# Mutating a minibinder against a Sulfolobaceae nucleotide pyrophosphatase

Target nucleotide pyrophosphatase: MKPLLLGIDGLSYTSFMKCNPRFLLTLFSTTFRGVVVNRKPQHPASSWLSVLEMTEIKDNKFIKVDETPKLLKDTNAVAINLPISNPTYGEVSIPYNDGVSAKDEIDKVVNSILEELEDRPVIADISALDRLLHNSQTNKCELYKEIDDAVKKILHKADEFILFSPYGEPKSDQLCDHEDYGVYISTVPRPNEHDVVKLPEIGLLFKRVVTQS

Starting minibinder: GKLTKKQLKQNIAMHKDWLADLNKSLPGMKKRIKEKRAEVKAAEKDGSVSEERKEELRYELKDMIEDYKTAKQAIKDTKKFLKESKKALKAA

Backbone model:
Amino acid sequence: MKPLLLGIDGLSYTSFMKCNPRFLLTLFSTTFRGVVVNRKPQHPASSWLSVLEMTEIKDNKFIKVDETPKLLKDTNAVAINLPISNPTYGEVSIPYNDGVSAKDEIDKVVNSILEELEDRPVIADISALDRLLHNSQTNKCELYKEIDDAVKKILHKADEFILFSPYGEPKSDQLCDHEDYGVYISTVPRPNEHDVVKLPEIGLLFKRVVTQS
Amino acid sequence: GKLTKKQLKQNIAMHKDWLADLNKSLPGMKKRIKEKRAEVKAAEKDGSVSEERKEELRYELKDMIEDYKTAKQAIKDTKKFLKESKKALKAA
Repeated sequence: MKPLLLGIDGLSYTSFMKCNPRFLLTLFSTTFRGVVVNRKPQHPASSWLSVLEMTEIKDNKFIKVDETPKLLKDTNAVAINLPISNPTYGEVSIPYNDGVSAKDEIDKVVNSILEELEDRPVIADISALDRLLHNSQTNKCELYKEIDDAVKKILHKADEFILFSPYGEPKSDQLCDHEDYGVYISTVPRPNEHDVVKLPEIGLLFKRVVTQS
Repeated sequence: GKLTKKQLKQNIAMHKDWLADLNKSLPGMKKRIKEKRAEVKAAEKDGSVSEERKEELRYELKDMIEDYKTAKQAIKDTKKFLKESKKALKAA
């Protein structure tokens, strides 16, 4: 199996306590773990472009993708559901709003990852927490259970992975507004000896993993 | 569902271990901030350093300070949830 870079946008340490996703908690306890720092504005597109271009991107808007982002070119990875554009970019492409159910997104993303991961590195996102928790009516712990089950399915097949959230839980209906930090969970050591990981560093680390294996 | 006593004990152990990791990181981060402050101060006084380079160093320092504050916030959050888990264990 090839390396996997998996985003779970809006995954939050603070919600681990409330929702108790058992597989993710086990991963957090048994792998290399960290705090992902992302300064406001924390728009999905700028956050993911910081990973994909391996440099800090500050623009807070979805882009039109005219050229393949640098990390995807450098690794020849398959892009799946990346929120740099609206609809999302790659093999799975969905409108970035609360109209697509978590189940529909997750089923498509999991199937695409498992289909591609044998042959190519994969860079994928599950955006359900971010898309749905900006609006306050969603059952958060049910979403966390769906995410936990999905991650378990994926990681039965992935030998080498970097799982991260580019920011914590949505705080308002504004796409740029999240808890200050996300989570890093990986088979790969953090790039620094301290617990903080930056978004460009995640991109650089994934590139190293793909090109040095 | 509600967590069992065993699950609560496991969660408490995980939070303690994570808290130890976070606390272990702080001295190194603080040392690097001190070194970066000295680098910025030296660059501000050095006429051969471009304004662009000075701006880069100031940004790097600010960024390192924000990292430290975020690590401190993660510690605060972990302590809160550790306390809540211990309270739940007593009640279980």

All structures and binding outcomes here came from prediction, and none was measured.

## The Lys198 region and the Asn20 edge

Round 1, L3K+D67Q+D77E, ranked far worse than the starting design. Neutral Gln67 still lay against target Val196 but gave up aspartate's salt bridge to target Lys198, and the longer Glu77 lost the hydrogen bond to target Tyr181. A new hydrogen bond from binder Lys3 to the target's Lys18 backbone evidently did not compensate.

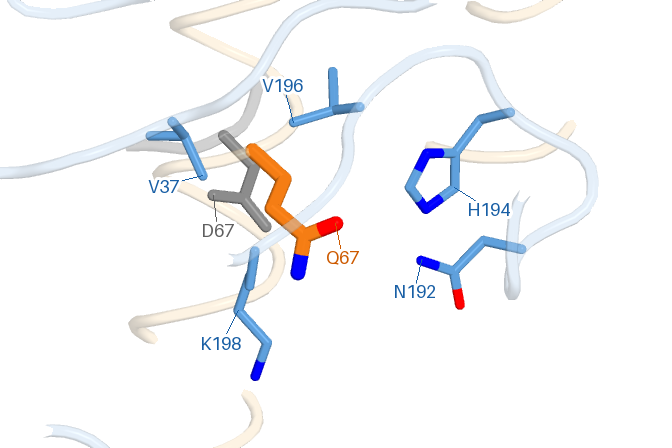
D67Q, with the old side chain gray, the new one orange, and target residues including Val196 and Lys198 blue. Here and below, any dashes link polar atoms that lie close in one sampled model; the text counts only contacts that most of the models share.

Round 2, D17S+D63E+A71S, was predicted to boost binding and became the current lead. Binder Ser17 replaced a salt bridge to target Arg33 with a hydrogen bond, and Ser71 made no lasting contact. Binder Glu63 lost the bridge to target Lys198 and sat near the target's negatively charged Glu56. These contacts did not explain the gain.

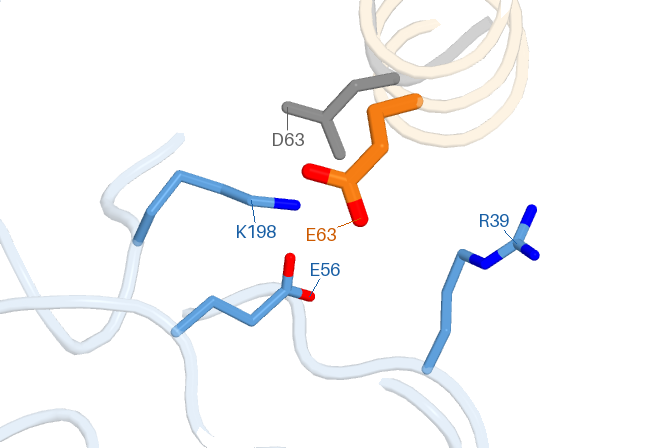
D63E beside target Arg39, Glu56 and Lys198.

In round 3, D67E+D77Q was computed to be strongly unfavorable. Binder Glu67 kept the salt bridge to target Lys198 and added a hydrogen bond to target His194, but approached the like charge of target Glu201. Binder Gln77 hydrogen-bonded to target Thr14 instead of Tyr181. The added length may have fitted poorly at either position.

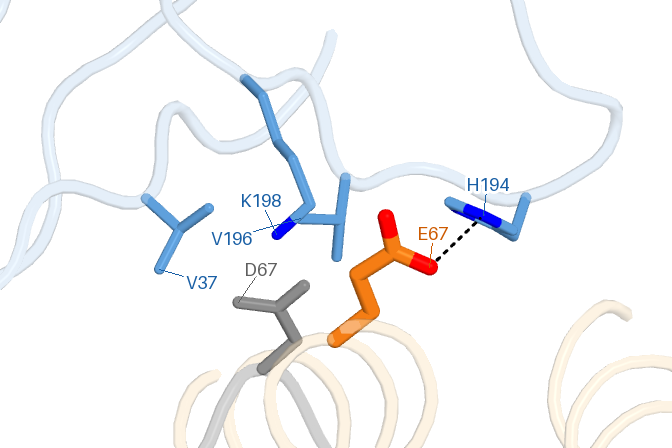
D67E among target Val37, His194, Val196 and Lys198.

Round 4 tried N11F+Y59F, which was far inferior by the score. Binder Phe11 traded a hydrogen bond to target Asn20 for packing against Asn20 and Leu25. Binder Phe59, lacking tyrosine's hydroxyl, lost the bond to target Glu56. The new packing apparently could not replace the polar contacts.

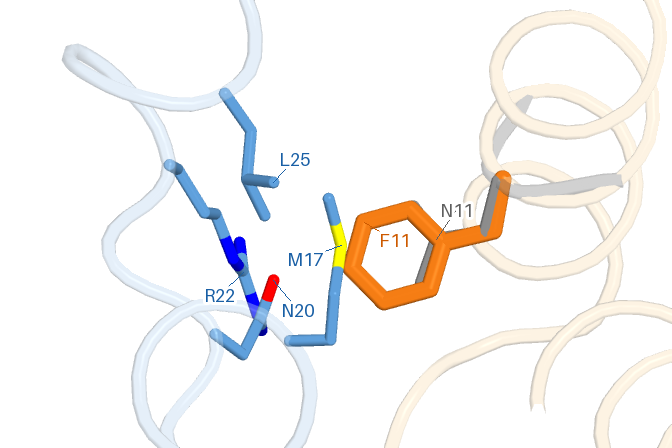
N11F near target Met17, Asn20, Arg22 and Leu25.

D67W+T78Y+F81S, in round 5, ranked far worse. The binder could not be placed reliably, so its new contacts were unknown. The mutations removed the charge that paired with target Lys198, enlarged a residue that hydrogen-bonded to target Tyr13, and deleted a ring that covered target Tyr13, Thr14 and Met17.

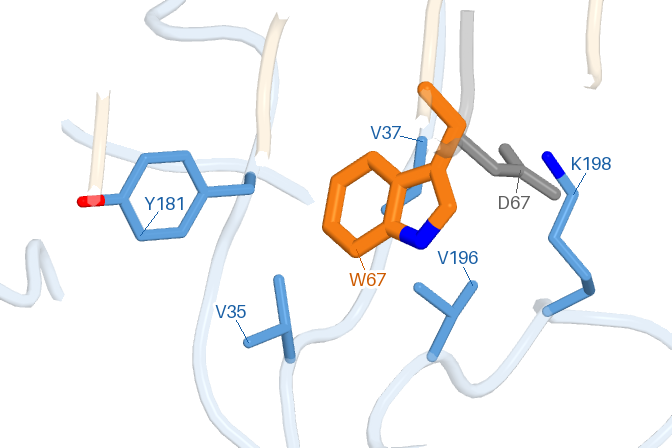
D67W laid onto the earlier design's pose, with target Val37, Tyr181, Val196 and Lys198.

## The Phe28 patch and the Asp195 loop

Round 6, M14H+E63W, was expected to reduce affinity sharply. Binder Met14 had rested against target Met17 and Phe28, whereas the more polar histidine hydrogen-bonded to target Ser29. Binder Trp63 leaned on target Arg39, and binder Asp67 stopped packing against target Lys198. Either the lost hydrophobic contact or the added bulk could have been responsible.

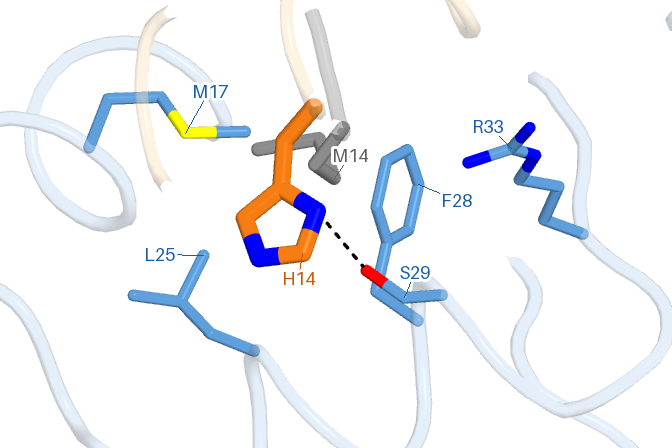
M14H with target Met17, Leu25, Phe28 and Ser29.

In round 7, W18M+L22K+Q73L was computed to be highly unfavorable. Binder Trp18 had spanned target Tyr13, Phe28, Arg33, Gly34, Val35 and Asp195, also hydrogen-bonding to Tyr13. The narrower methionine retained only packing with Tyr13 and Phe28. Binder Leu73 reached target Tyr181 and binder Lys22 formed a salt bridge to target Asp195, but binder Ser25 lost its hydrogen bonds to that aspartate.

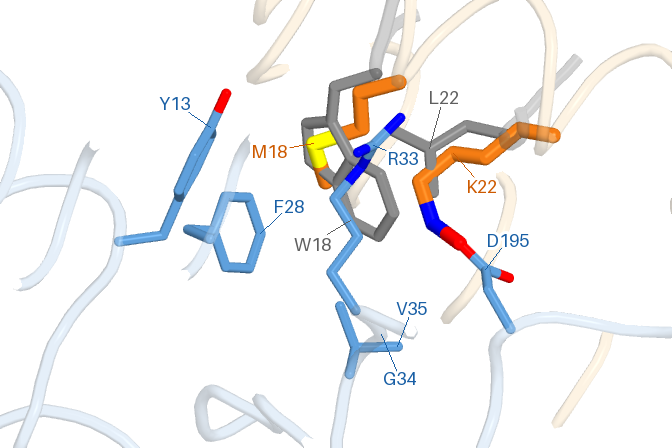
W18M+L22K with target Tyr13, Phe28, Arg33, Val35 and Asp195.

Round 8, W18E+K62Y+D67E, also ranked far worse, and gave no dependable complex. Putting a charge where binder Trp18 had covered a largely nonpolar surface was a plausible cause. However, the binder's salt-bridging Asp67 changed too, as did Lys62, which had made no regular contact.

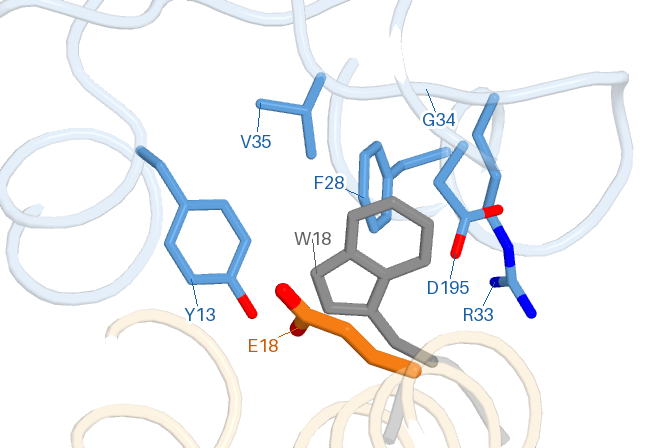
W18E superimposed on the earlier design's pose, with target Tyr13, Phe28, Arg33 and Asp195.

L22D+A74L, in round 9, was predicted to diminish binding. Binder Leu22 had packed against target Asp195 and made a backbone hydrogen bond to it; aspartate instead brought two negative charges together. Binder Leu74 reached more of the target than alanine had, but binder Met14 and His15 lost their packing around target Met17, suggesting a disturbed fit.

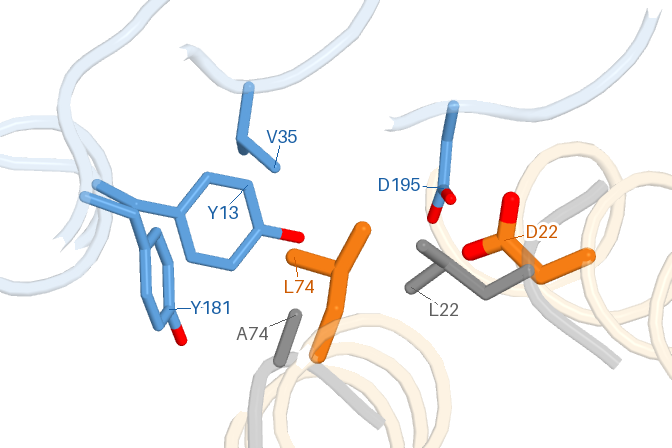
L22D+A74L with target Tyr13, Val35, Tyr181 and Asp195.

## The charged edges and the center around Tyr181

Round 10, Q10K+Y59F+E63Q, was inferior by the score. Binder Lys10 lost glutamine's hydrogen bond to target Arg22, a poor partner for another positive residue, and binder Phe59 lost the bond to target Glu56. Binder Gln63 removed a like charge near Glu56 but only grazed target Arg39 and Lys198.

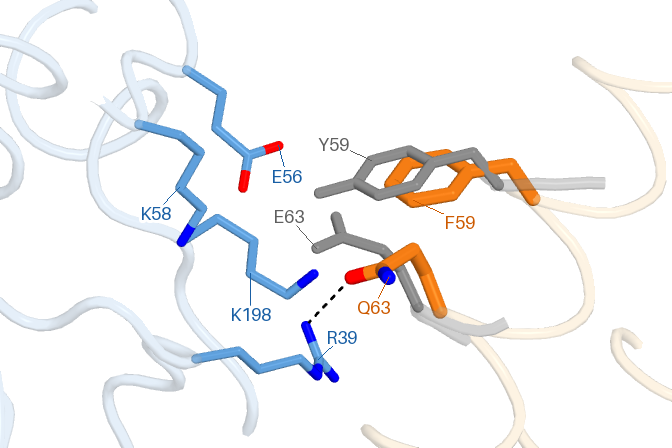
Y59F+E63Q near target Arg39, Glu56, Lys58 and Lys198.

Round 11 introduced Q7R+T70R+F81D and was expected to reduce affinity greatly. No trustworthy arrangement emerged. Each mutation put a charge at a packing position: binder Gln7 had touched target Arg22, Thr70 had met target Val37 and Tyr181, and Phe81 had covered the patch around target Met17. Repulsion or charge burial may have followed.

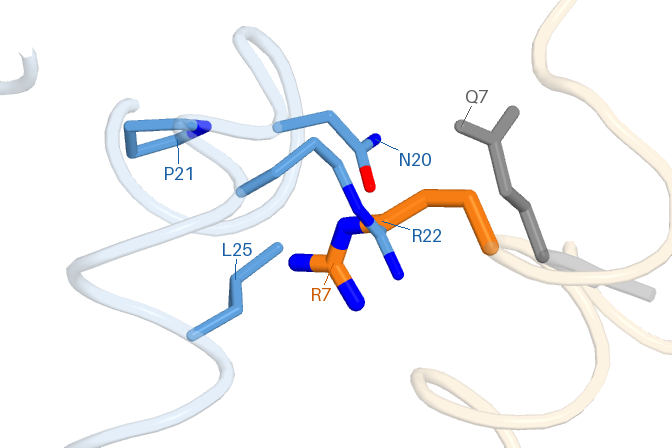
Q7R laid onto the earlier design's pose, with target Asn20, Pro21, Arg22 and Leu25.

In round 12, K62D+D77M ranked far worse. Binder Asp62 scarcely reached target Arg39. Binder Met77 lay against target Tyr13 and Tyr181 but lacked aspartate's hydrogen bond to the latter. Binder Trp18, Leu22 and Ser25 also shed contacts, so that bond may have helped position the wider interface.

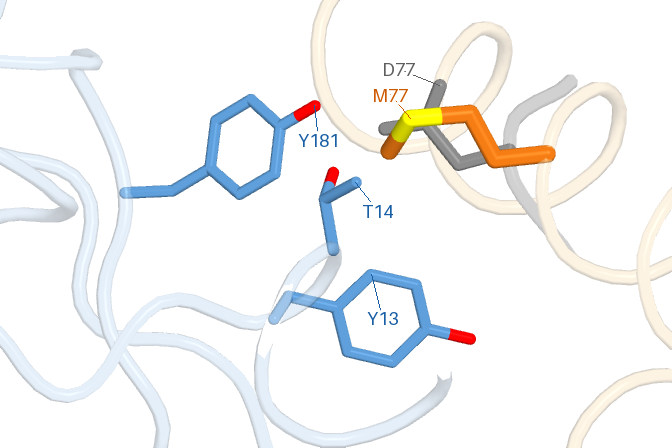
D77M beside target Tyr13, Thr14 and Tyr181.

M14L+W18Y+D67F, in round 13, was computed to be very unfavorable, and the binding mode was left unresolved. Leucine and tyrosine preserved hydrophobic or aromatic character, but may not have matched the reach of binder Met14 and Trp18 around target Phe28. Phenylalanine also removed the charge facing target Lys198.

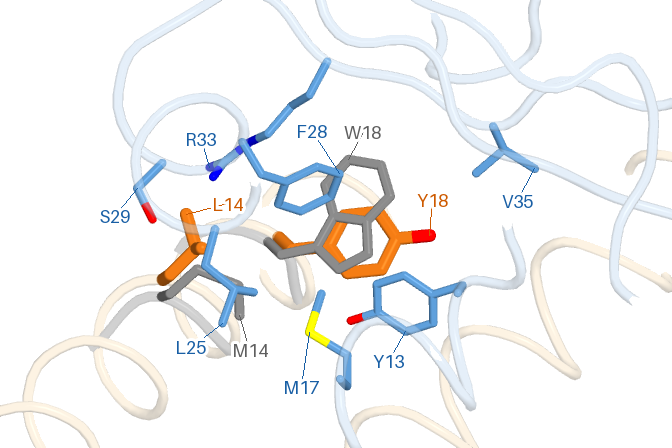
M14L+W18Y overlaid on the earlier design's pose, with target Tyr13, Met17, Phe28 and Val35.

Round 14, L22V+E63Y+D67Q, was far inferior by the score. The shorter binder Val22 hardly reached target Asp195, while binder Tyr63 rested on target Arg39. Binder Gln67 met target Val37 in place of Val196 and Lys198, forfeiting the salt bridge. Further losses at binder Ser25, Met29 and Tyr59 suggested that this end had shifted.

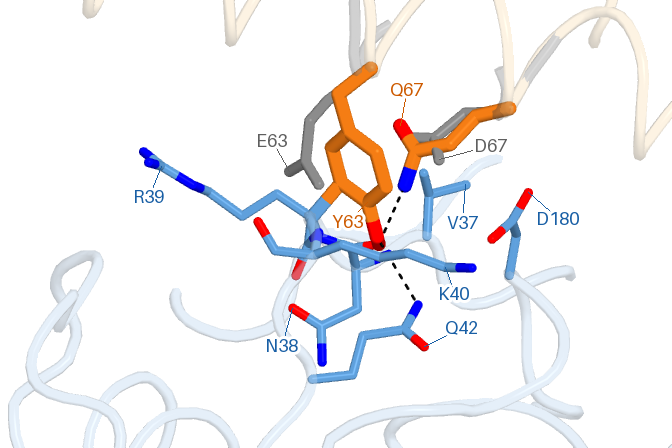
E63Y+D67Q, with the old binder laid onto the new pose, near target Val37, Arg39 and Asp180.

## The Met17 helix and the Arg39 rim

Round 15, Q7E+F81M, was expected to enhance affinity and became the current lead, retaining the round 2 mutations. Binder Glu7 exchanged packing against target Arg22 for a hydrogen bond to target Asn20. Flexible Met81 preserved the binder's contacts with target Tyr13, Thr14 and Met17 and extended to Lys18. Binder Asn11 gained a bond to the target's Met17 backbone, although binder Thr78 lost its bond to target Tyr13. Either mutation could have improved the fit along this helix.

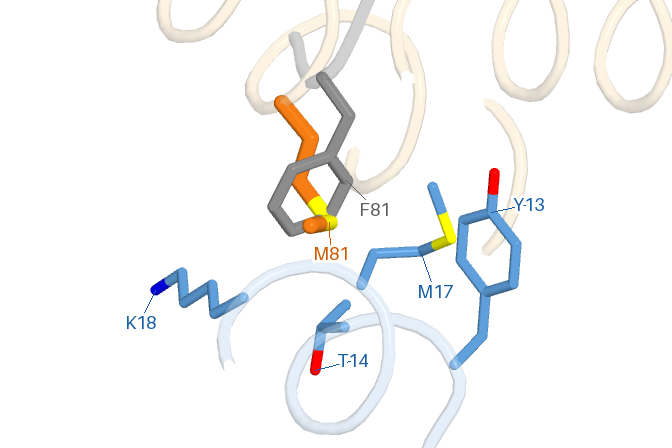
F81M with target Tyr13, Thr14, Met17 and Lys18.

In round 16, H15M+D77N ranked worse than the new lead. Binder Met15 stayed against target Met17 but lost histidine's hydrogen bond and packing with target Tyr13. Binder Asn77 still bonded to target Tyr181, so the cost may have come from losing the ring at 15 or the charge at 77.

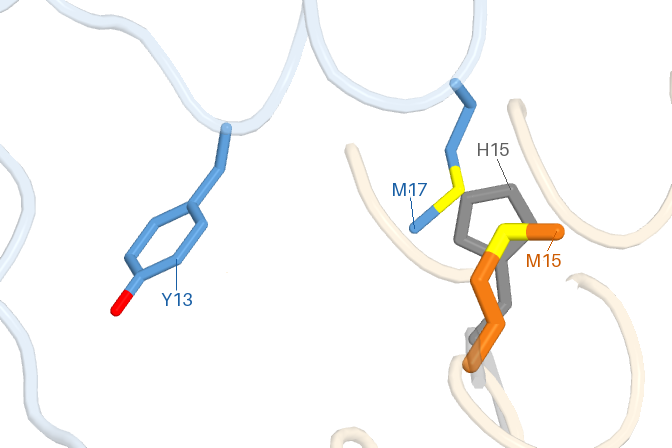
H15M beside target Tyr13 and Met17.

Round 17, Y59F+E66D, ranked about the same and was not carried forward. Binder Phe59 lost hydrogen bonds to target Glu56 and Lys58, and the shorter Asp66 no longer reached target Arg39. These rim contacts appeared dispensable in this lead, hinting that Y59F was not the main liability in rounds 4 and 10.

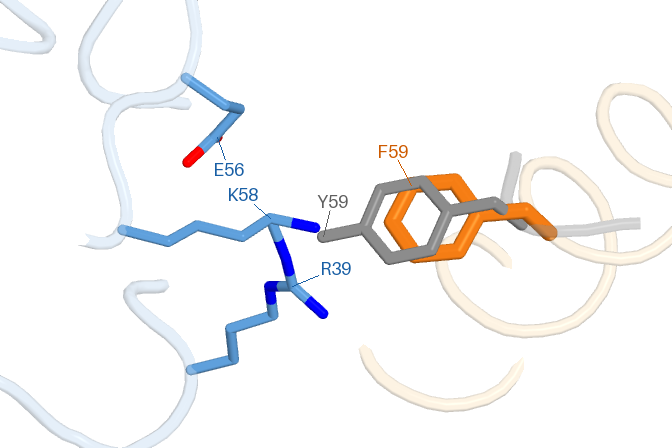
Y59F near target Arg39, Glu56 and Lys58.

M14F+H15F, in round 18, left predicted binding essentially unchanged and was not kept. Binder Phe14 retained packing against target Leu25, Phe28 and Ser29. Binder Phe15 gave up target Tyr13 but contacted target Phe16, Met17 and Leu25. The new nonpolar contacts may have offset lost hydrogen bonds.

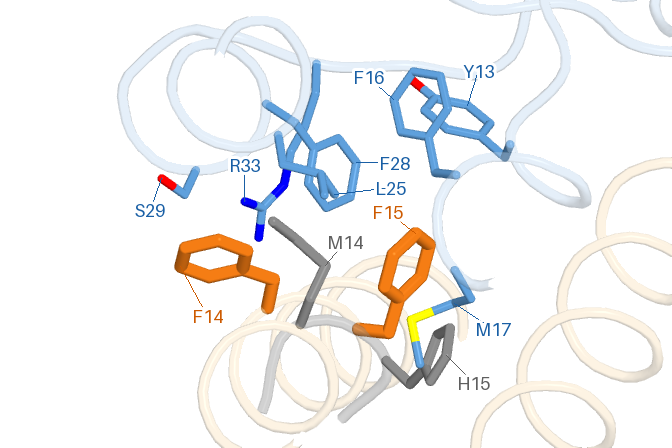
M14F+H15F with target Tyr13, Phe16, Met17, Leu25 and Phe28.

## The whole interface

The best design was the round 15 lead, Q7E+D17S+D63E+A71S+F81M. It ranked better than the start, and its interface was predicted with confidence. In this model, binder Glu63 formed salt bridges to target Arg39 and Lys198 that had been absent in round 2.

Final minibinder: GKLTKKELKQNIAMHKSWLADLNKSLPGMKKRIKEKRAEVKAAEKDGSVSEERKEELRYELKEMIEDYKTSKQAIKDTKKMLKESKKALKAA

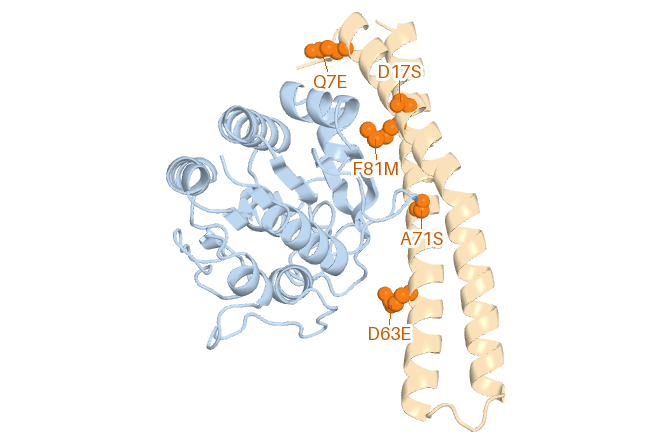
The final complex, with the target pale blue, the binder pale orange, and side chains that differ from the start as orange spheres.

Because mutations always came in groups, preferences at single positions remained inferences. The predictions favored a hydrophobic center built on binder Trp18, with methionine or phenylalanine at 14, a ring at 15, leucine at 22 and methionine at 81. Around it they favored short acidic side chains, with binder Asp67 facing target Lys198 and binder Asp77 facing target Tyr181. Both improved designs also kept hydrogen bonds from binder Ser25 to target Asp195, and from a polar residue at 7 or 11 to target Asn20.

Binder positions 59 and 66 appeared more forgiving. The predictions disfavored combinations that replaced Trp18, Asp67 or Asp77, or that put charges at the binder's packing positions 22, 70 and 81.